# Fitting a nanobody to a helical face of a VapC toxin

A binder that approaches a helical protein surface has two chemical tasks: to cover the exposed nonpolar side chains, and to accommodate the charged groups among them. The target here, a VapC family toxin of a type II toxin-antitoxin system from Cytophagales, poses both. Its site offers methionine, leucine and tyrosine alongside arginine and aspartate.

Target sequence: MRVLDSNLIIYAASDMYAFLRPLLMHKDSYVSGITKLEVLGYRHLTADDKLYLEGVFATTSSIPVSDEVIDLAISLRQSRKMSLGDSIIAATALLNGCELYTNNTADFVHIPGLIVVNPLAS

Starting nanobody (VHH): QVQLQESGGGLVQAGGSLRLSCAVSGITASDYVFYWYRQAPGKQRELVAIILLNDSTIYADSAKGRFTISRDNTKNTVYLQMDNLKPEDTAVYYCNAVSEYGEYWGQGTQVTVSS

In silico complex, binder last:
Amino acid sequence: MRVLDSNLIIYAASDMYAFLRPLLMHKDSYVSGITKLEVLGYRHLTADDKLYLEGVFATTSSIPVSDEVIDLAISLRQSRKMSLGDSIIAATALLNGCELYTNNTADFVHIPGLIVVNPLAS
Amino acid sequence: QVQLQESGGGLVQAGGSLRLSCAVSGITASDYVFYWYRQAPGKQRELVAIILLNDSTIYADSAKGRFTISRDNTKNTVYLQMDNLKPEDTAVYYCNAVSEYGEYWGQGTQVTVSS
Repeated sequence: MRVLDSNLIIYAASDMYAFLRPLLMHKDSYVSGITKLEVLGYRHLTADDKLYLEGVFATTSSIPVSDEVIDLAISLRQSRKMSLGDSIIAATALLNGCELYTNNTADFVHIPGLIVVNPLAS
Repeated sequence: QVQLQESGGGLVQAGGSLRLSCAVSGITASDYVFYWYRQAPGKQRELVAIILLNDSTIYADSAKGRFTISRDNTKNTVYLQMDNLKPEDTAVYYCNAVSEYGEYWGQGTQVTVSS
């Protein structure tokens, strides 16, 4: 099981990163409830990218931002400088026993018990 | 070996209809999300329609109300029904299949809509 960072999903809309598309479709791939907001709420999306990404979120399993996720995210932010988005996806991954997939592993490698995977690394 | 083979393109007058087919071999169409893209000369390729694993469909604004994507799992084939065609629909149409197992493209079929 894995939780996907927002940037990977945005990248998959482009032809350069089309090799990520099977990962997004995998039955064990999950997104946080905040990820849909981060991706589809971006006001500079082209109409083409928005259509593709709507299809992605219609297919991909979402984990809601529960009170338990928020409580863990609070603890993570109190222990180290983290953005709201990063703390929520890290807490989501930890609480659900998931690996976190991101191309920005440096932001997460300090978190005990979190396995961070970069699918862009060869 | 996986193959996606588009067919059903051709020359049609404005206001006419065409049905494109994407014949699928080497994979099971029901396990894949299918996309129809099109590309006109000198233009970027654009997404036209999506059919999801549960057969829900999503359309570009340019296609809504005129185009219908569908899937026949007994024939392992995906279709794009195009009605009320306009000259701006002139393009090469490609089918694309994506799942956890991979991504595959057809080679395209030409649609030409004359005024």

All structures and binding outcomes here are computed predictions, not assay measurements. Residues are numbered sequentially along each chain, without an antibody numbering scheme, and belong to the binder unless identified as the target's.

In the starting design, Val33 in CDR1 and Val98 in CDR3 rest against target Met25. Tyr35, Leu47, Ile50 and Ile58 together cover target Leu51 and Tyr52. Salt bridges join Arg45 to target Asp15 and Glu103 to target Arg21. This is the first working design, and each step edits whichever design holds that place at the time.

## Step 1: p.Gly102Leu + p.Glu103Pro

Both edits fall in CDR3, where Gly102 grazes target Pro22 and Glu103 pairs with target Arg21. They leave the nanobody a far weaker predicted binder, with no reliable placement on the target. Proline removes the charge and both edits restrict the backbone, so lost pairing or a distorted loop could be responsible. The working design is unchanged.

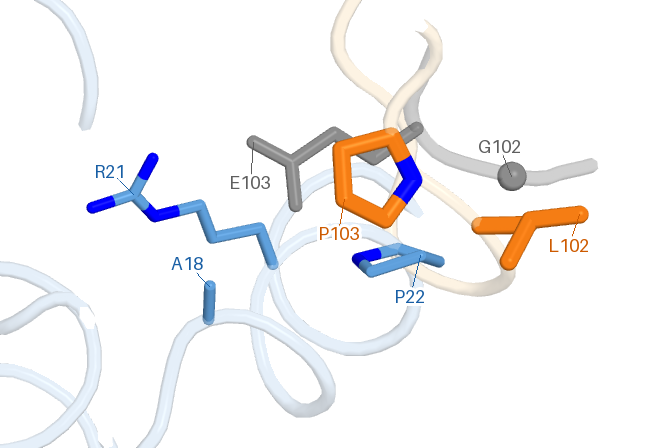
The p.Gly102Leu + p.Glu103Pro variant is laid onto the earlier pose, with old side chains gray, new ones orange, and target Ala18, Arg21 and Pro22 blue. In every panel, a dashed line is a polar contact in that particular model; the text goes by what most predictions agree on, which may be fewer bonds.

## Step 2: p.Ile50Leu + p.Glu103Phe

Ile50 in CDR2 lies against target Leu51, and Glu103 supplies the salt bridge to target Arg21. With these edits, the binder is predicted to bind far less readily, and the pair is dropped. No dependable complex emerges. Phenylalanine cannot form the salt bridge, a plausible cause, although the altered branching at position 50 may also matter.

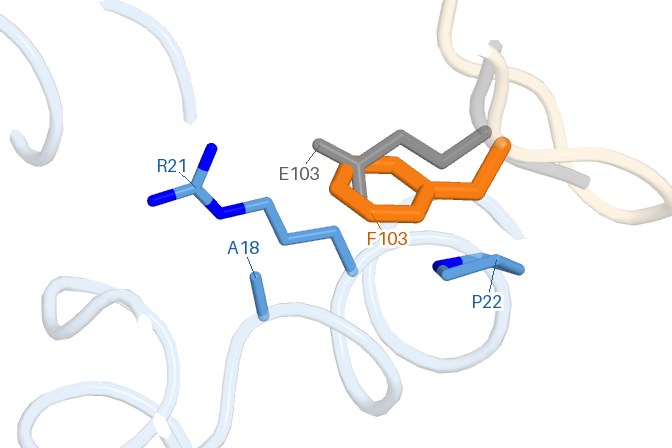
The p.Glu103Phe edit is shown with target Ala18, Arg21 and Pro22.

## Step 3: p.Val33Trp + p.Leu52Asn

Val33 contacts target Met25, while Leu52 in CDR2 brushes target Gly55, Ala58 and Thr59. Computationally, the edited binder compares very unfavorably with the working design and is set aside. Its position on the target is uncertain. Tryptophan may crowd the methionine, or asparagine may suit the helix surface poorly.

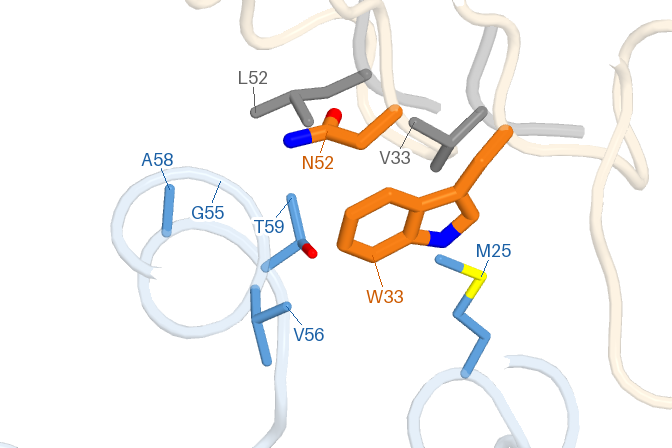
The p.Val33Trp + p.Leu52Asn edits appear with target Met25, Gly55, Ala58 and Thr59.

## Step 4: p.Val33Thr + p.Leu53Arg

Val33 sits against target Met25, whereas Leu53 in CDR2 has no consistent partner. The two edits boost predicted affinity, and the variant becomes the working design.

Arg53 lies along target Met25 and hydrogen bonds to its backbone, while Thr33 only skims that residue. Leu52 settles onto target Gly55 and Thr59, and Glu100 loses a hydrogen bond to the backbone of target Lys27. Arginine plausibly suits this spot because it carries hydrogen bond donors on a long aliphatic stem, but the gain cannot be assigned to either edit alone.

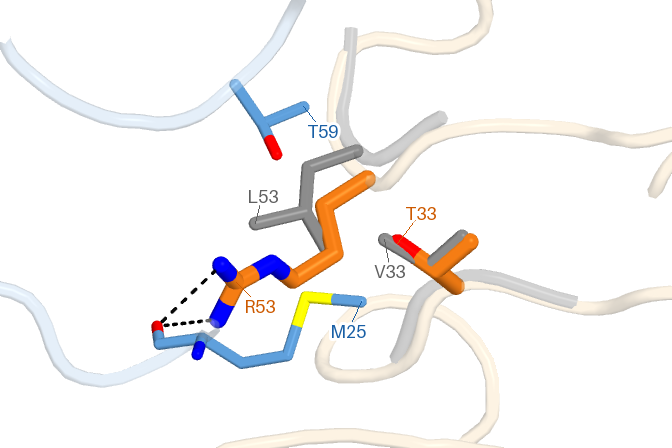
The p.Val33Thr + p.Leu53Arg edits are shown with target Met25 and Thr59.

## Step 5: p.Ile58Ser

Ile58 in CDR2 helps cover target Leu51. The edit leaves a much weaker binder in the prediction and is not kept. Serine scarcely reaches the leucine, and Arg53 loses its close fit against target Met25. A small polar side chain probably buries too little of the nonpolar patch.

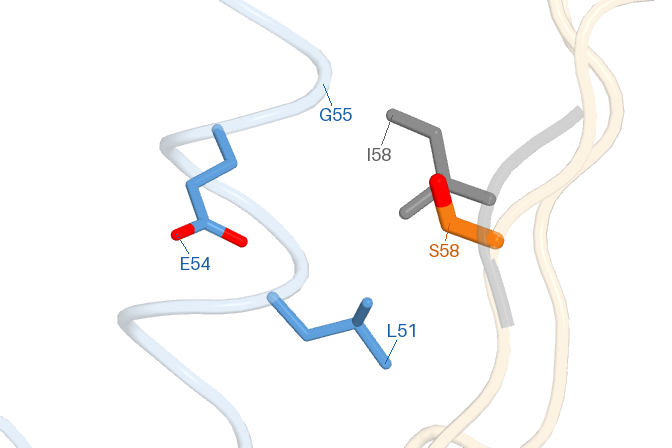
The p.Ile58Ser edit is shown with target Leu51, Glu54 and Gly55.

## Step 6: p.Tyr35Gln + p.Glu100Asp

Tyr35 in CDR1 meets target Tyr52, and Glu100 in CDR3 rests on target His26. So edited, the binder is expected to engage the target far less readily, and the working design stands. The variant has no well-defined binding mode. Losing the aromatic ring, shortening the acidic side chain, or both could account for this.

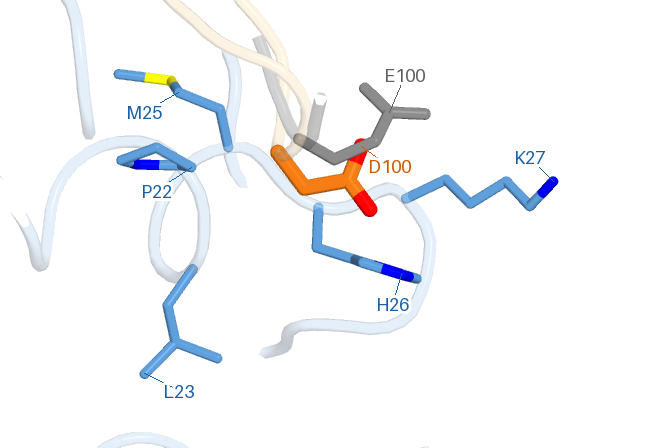
The p.Glu100Asp edit appears with target Pro22, Met25, His26 and Lys27.

## Step 7: p.Tyr35Pro

Here Tyr35, the partner of target Tyr52, changes alone. Computed binding compares unfavorably with the working design, which is retained. Proline makes only marginal contact with the tyrosine, and Ile50 no longer sits snugly on target Leu51, although Glu103 fits more closely against target Arg21. The aromatic ring seems to support neighboring contacts as well as its own, though proline may also disturb the backbone.

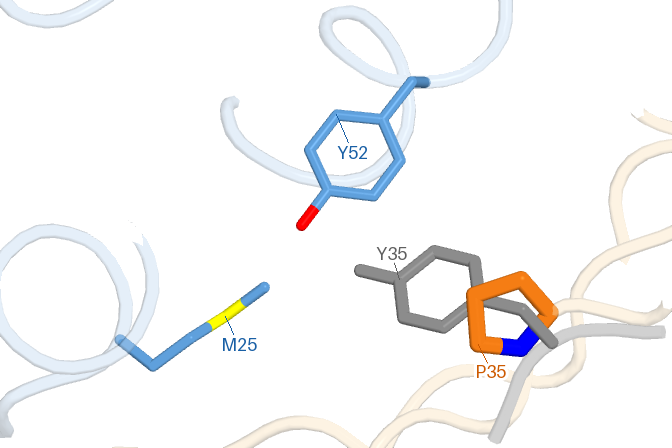
The p.Tyr35Pro edit is shown with target Met25 and Tyr52.

## Step 8: p.Ser99Leu

Ser99 in CDR3 lightly touches target Pro22 and Met25. The edit severely compromises predicted affinity and is discarded. No trustworthy pose remains to inspect. Although the nearby target residues are nonpolar, the loop may lack room for leucine or may depend on the serine hydroxyl.

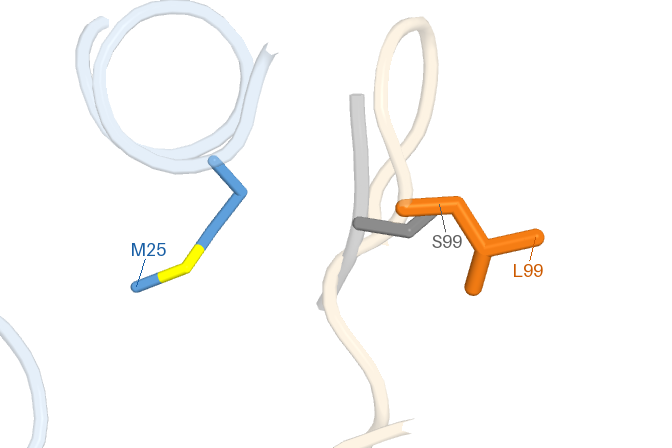
The p.Ser99Leu edit is shown with target Met25.

## Step 9: p.Arg53Ile + p.Ser99Trp

Arg53 holds target Met25 through close contact and a backbone hydrogen bond, and Ser99 grazes target Pro22 and Met25. The edits make a far weaker modelled binder, and neither is kept. The complex is poorly defined. Isoleucine's side chain cannot donate the hydrogen bond and tryptophan adds considerable bulk, so either could be at fault.

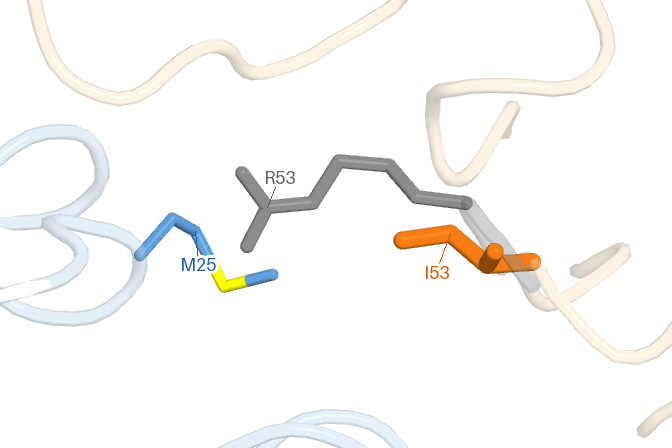
The p.Arg53Ile edit appears with target Met25.

## Step 10: p.Ser99Glu

This edit puts a negative charge where serine brushes target Pro22 and Met25. The binder is now predicted to bind much less readily, so serine stays. The variant cannot be placed with confidence. Because nonpolar leucine and charged glutamate fare alike, added size or loss of the hydroxyl is a likelier explanation than charge alone.

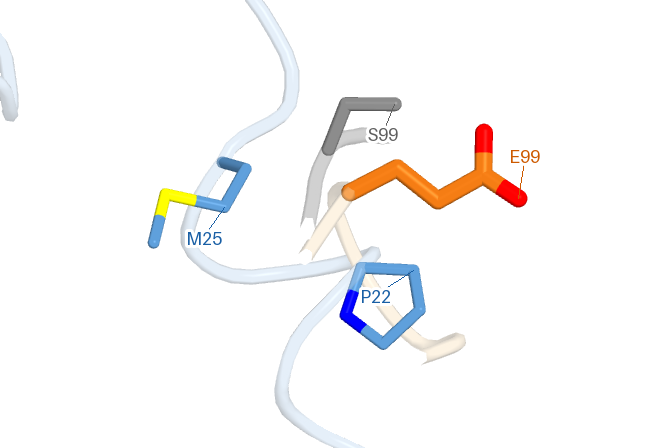
The p.Ser99Glu variant is laid onto the earlier pose, with target Pro22 and Met25.

## Step 11: p.Tyr35Phe + p.Ile58Asn

Tyr35 and Ile58 cover the adjacent target residues Tyr52 and Leu51, respectively. In the computation, the variant binds far less favorably than the working design and is rejected. It adopts no convincing pose. A polar residue at position 58 recalls step 5 and is a reasonable suspect, but a role for the Tyr35 hydroxyl cannot be excluded.

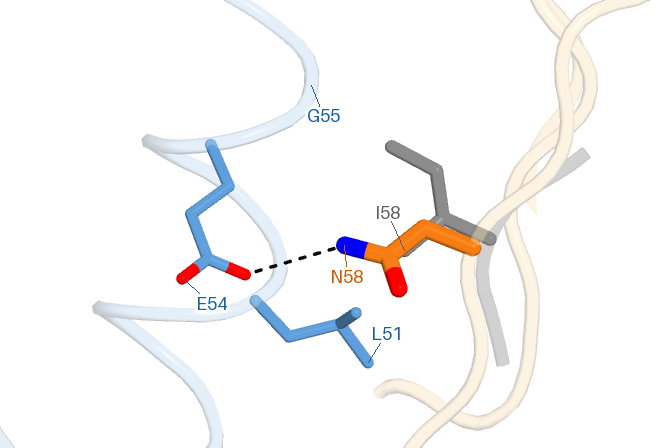
The p.Ile58Asn edit is shown with target Leu51, Glu54 and Gly55.

## Step 12: p.Leu52Tyr + p.Arg53Lys

Leu52 lies over target Gly55 and Thr59, and its neighbor Arg53 engages target Met25. Together the edits sharply reduce predicted affinity and are not carried forward. With the interface unresolved, the cause is conjectural: tyrosine may be too large to lie against the helix, or lysine may keep the charge without reproducing arginine's hydrogen bond geometry.

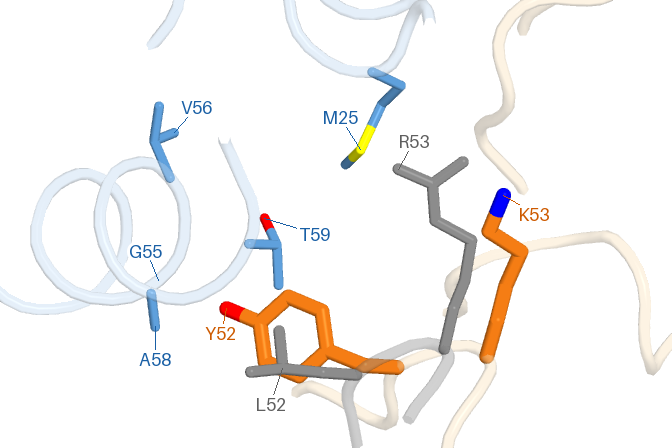
The p.Leu52Tyr + p.Arg53Lys edits appear with target Met25, Gly55, Ala58 and Thr59.

## Step 13: p.Ile58Asn + p.Glu100Thr

Ile58 contacts target Leu51, and Glu100 contacts target His26. This pair leaves the nanobody a far weaker predicted binder, without a reliable orientation, and the working design holds. The result fits a need for nonpolar character at position 58, but threonine may also fail to reach the histidine.

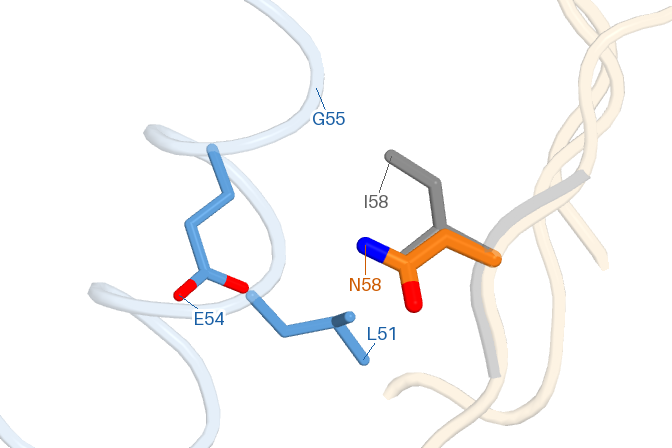
The p.Ile58Asn edit is shown with target Leu51, Glu54 and Gly55, with the variant laid onto the earlier pose.

## Step 14: p.Arg53Leu + p.Ser99Ala

Arg53, which lies along target Met25 and bonds to its backbone, reverts to leucine, while Ser99, near target Pro22 and Met25, loses its hydroxyl. The binder is expected to bind far less readily, and both edits are dropped.

Leu53 finds no lasting contact, whereas Ala99 keeps the light contacts of serine. This points toward the loss of arginine, although the hydroxyl could matter to the shape of CDR3.

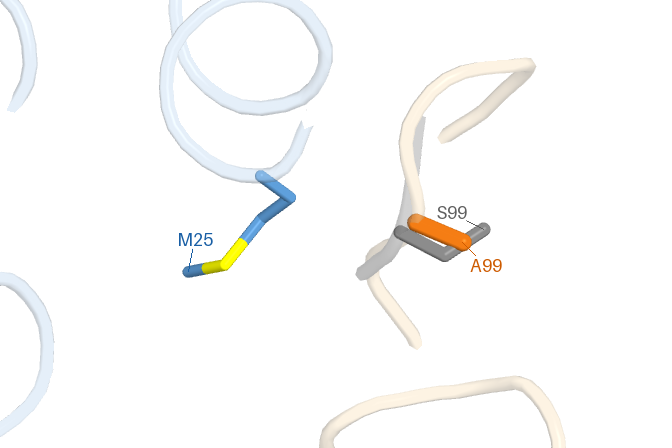
The p.Ser99Ala edit is shown with target Met25.

## Step 15: p.Ile58Leu

Ile58, resting on target Leu51, is exchanged for its isomer. Computationally, the variant binds more favorably than the working design and replaces it.

Leu58 makes light contact with target Leu51, Glu54 and Gly55, a broader but looser footprint that does not by itself explain the gain. Moving the branch point outward may ease the fit against the helix while preserving the nonpolar character that serine lacks.

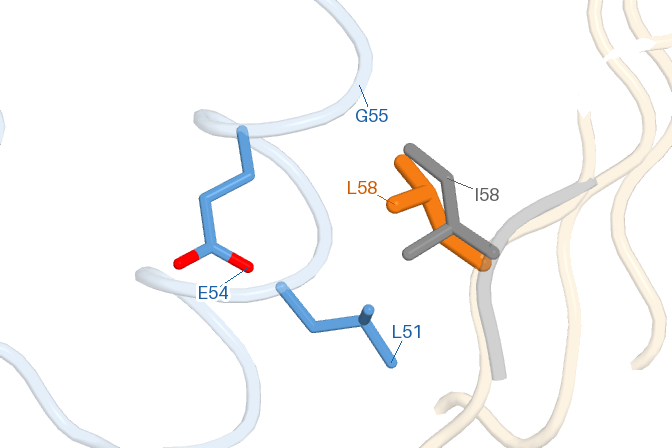
The p.Ile58Leu edit is shown with target Leu51, Glu54 and Gly55.

## Step 16: p.Leu52Lys + p.Glu103Leu

Leu52 covers target Gly55 and Thr59, and Glu103 pairs with target Arg21. The edits greatly compromise modelled affinity and are not adopted.

Lys52 lies against target Ala58 and Thr59, and Leu103 against target Ala18 and Arg21. Thr33 closes on target Met25, and Tyr37 gains a hydrogen bond to target Arg21. However, the salt bridge is gone, as is the close fit of Arg53 on target Met25. The new contacts apparently do not repay these losses, or the cost of partly burying a lysine.

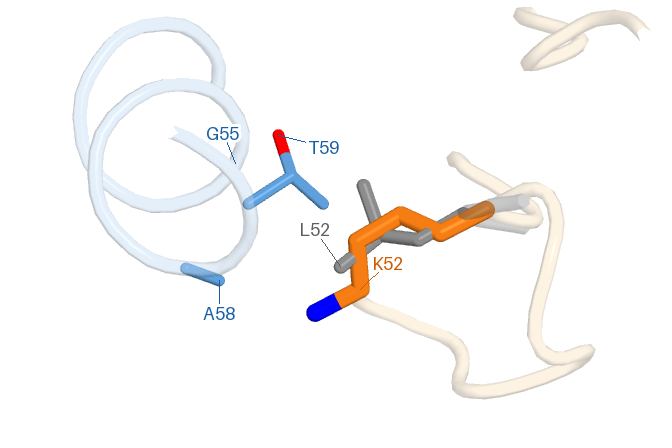
The p.Leu52Lys edit appears with target Gly55, Ala58 and Thr59.

## Step 17: p.Leu58Trp

Leu58 skims target Leu51, Glu54 and Gly55. Tryptophan leaves a much weaker predicted binder, so leucine stays. No credible arrangement of the complex results. Read alongside the other edits here, this suggests that size matters as well as hydrophobicity and that an indole ring is too large.

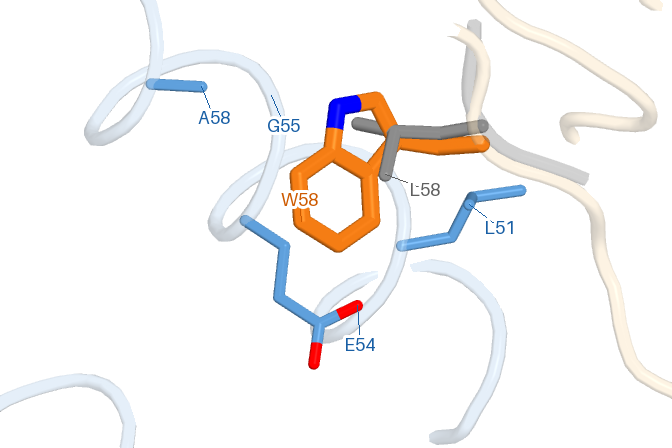
The p.Leu58Trp edit is shown with target Leu51, Glu54, Gly55 and Ala58.

## Step 18: p.Asn96Lys + p.Ser99Arg

In CDR3, Asn96 just reaches target Arg21, and Ser99 grazes target Pro22 and Met25. Carrying both edits, the binder is predicted to bind far less readily, and the working design is kept. The variant's pose is indeterminate. Added positive charge may repel target Arg21, and arginine may be another oversized replacement for Ser99.

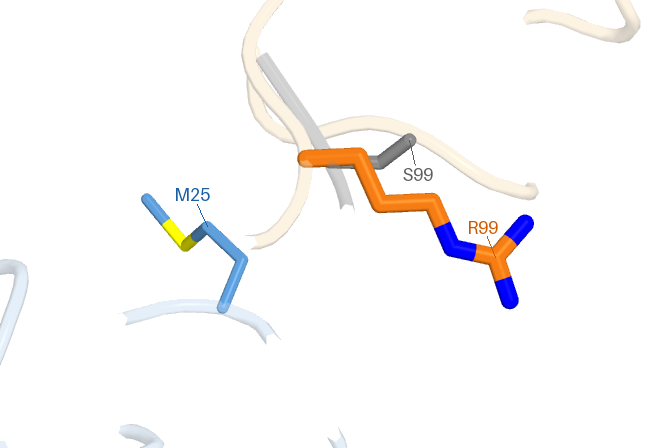
The p.Ser99Arg edit is shown with target Met25, with the variant laid onto the earlier pose.

## The resulting design: p.Val33Thr + p.Leu53Arg + p.Ile58Leu

The best design overall combines the edits of steps 4 and 15. Its predicted binding is far better than that of the starting nanobody, and its interface is modelled with confidence.

Final sequence: QVQLQESGGGLVQAGGSLRLSCAVSGITASDYTFYWYRQAPGKQRELVAIILRNDSTLYADSAKGRFTISRDNTKNTVYLQMDNLKPEDTAVYYCNAVSEYGEYWGQGTQVTVSS

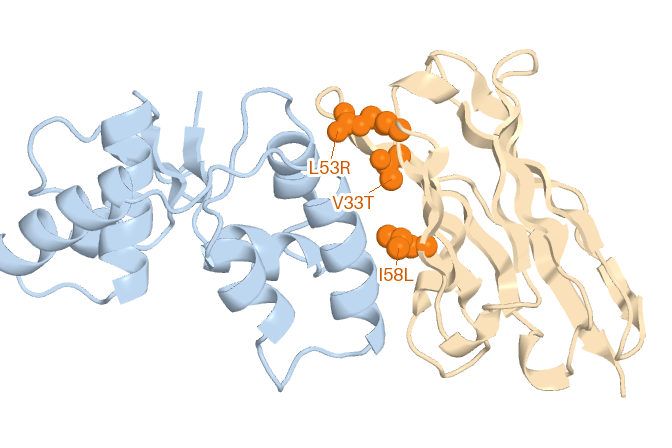
The whole final complex shows the target in pale blue, the binder in pale orange, and the side chains that differ from the start as orange spheres.

## What the predictions favor

Along the helix bearing target Leu51 and Tyr52, the predictions favor a well-sized nonpolar cover: tyrosine at position 35 and medium aliphatic side chains at 47, 50, 52 and 58. The evidence is clearest at 58, where leucine improves on isoleucine and both serine and tryptophan fare far worse.

Around target Met25, they favor Arg53 together with Thr33, the arginine providing both nonpolar contact and a hydrogen bond to the target backbone. Val98 also covers this methionine, and Glu100 rests on target His26. Position 99 is best left as serine, since every variant that replaces it is predicted to bind far worse.

The favored design also keeps its salt bridges, Arg45 with target Asp15 and Glu103 with target Arg21. Support for Glu103, as for Ile50, Leu52 and Glu100, comes only from paired edits. Arg45, Val98 and Leu47, whose contacts include a backbone hydrogen bond with target Asp48, are never varied. Nor is Glu46, which sits near the like charge of that same aspartate.

The predictions argue against bulky or polar side chains at 58, larger residues at 99 and proline at 35. More tentatively, they argue against giving up Arg53 or Glu103, even in exchange for new nonpolar contacts.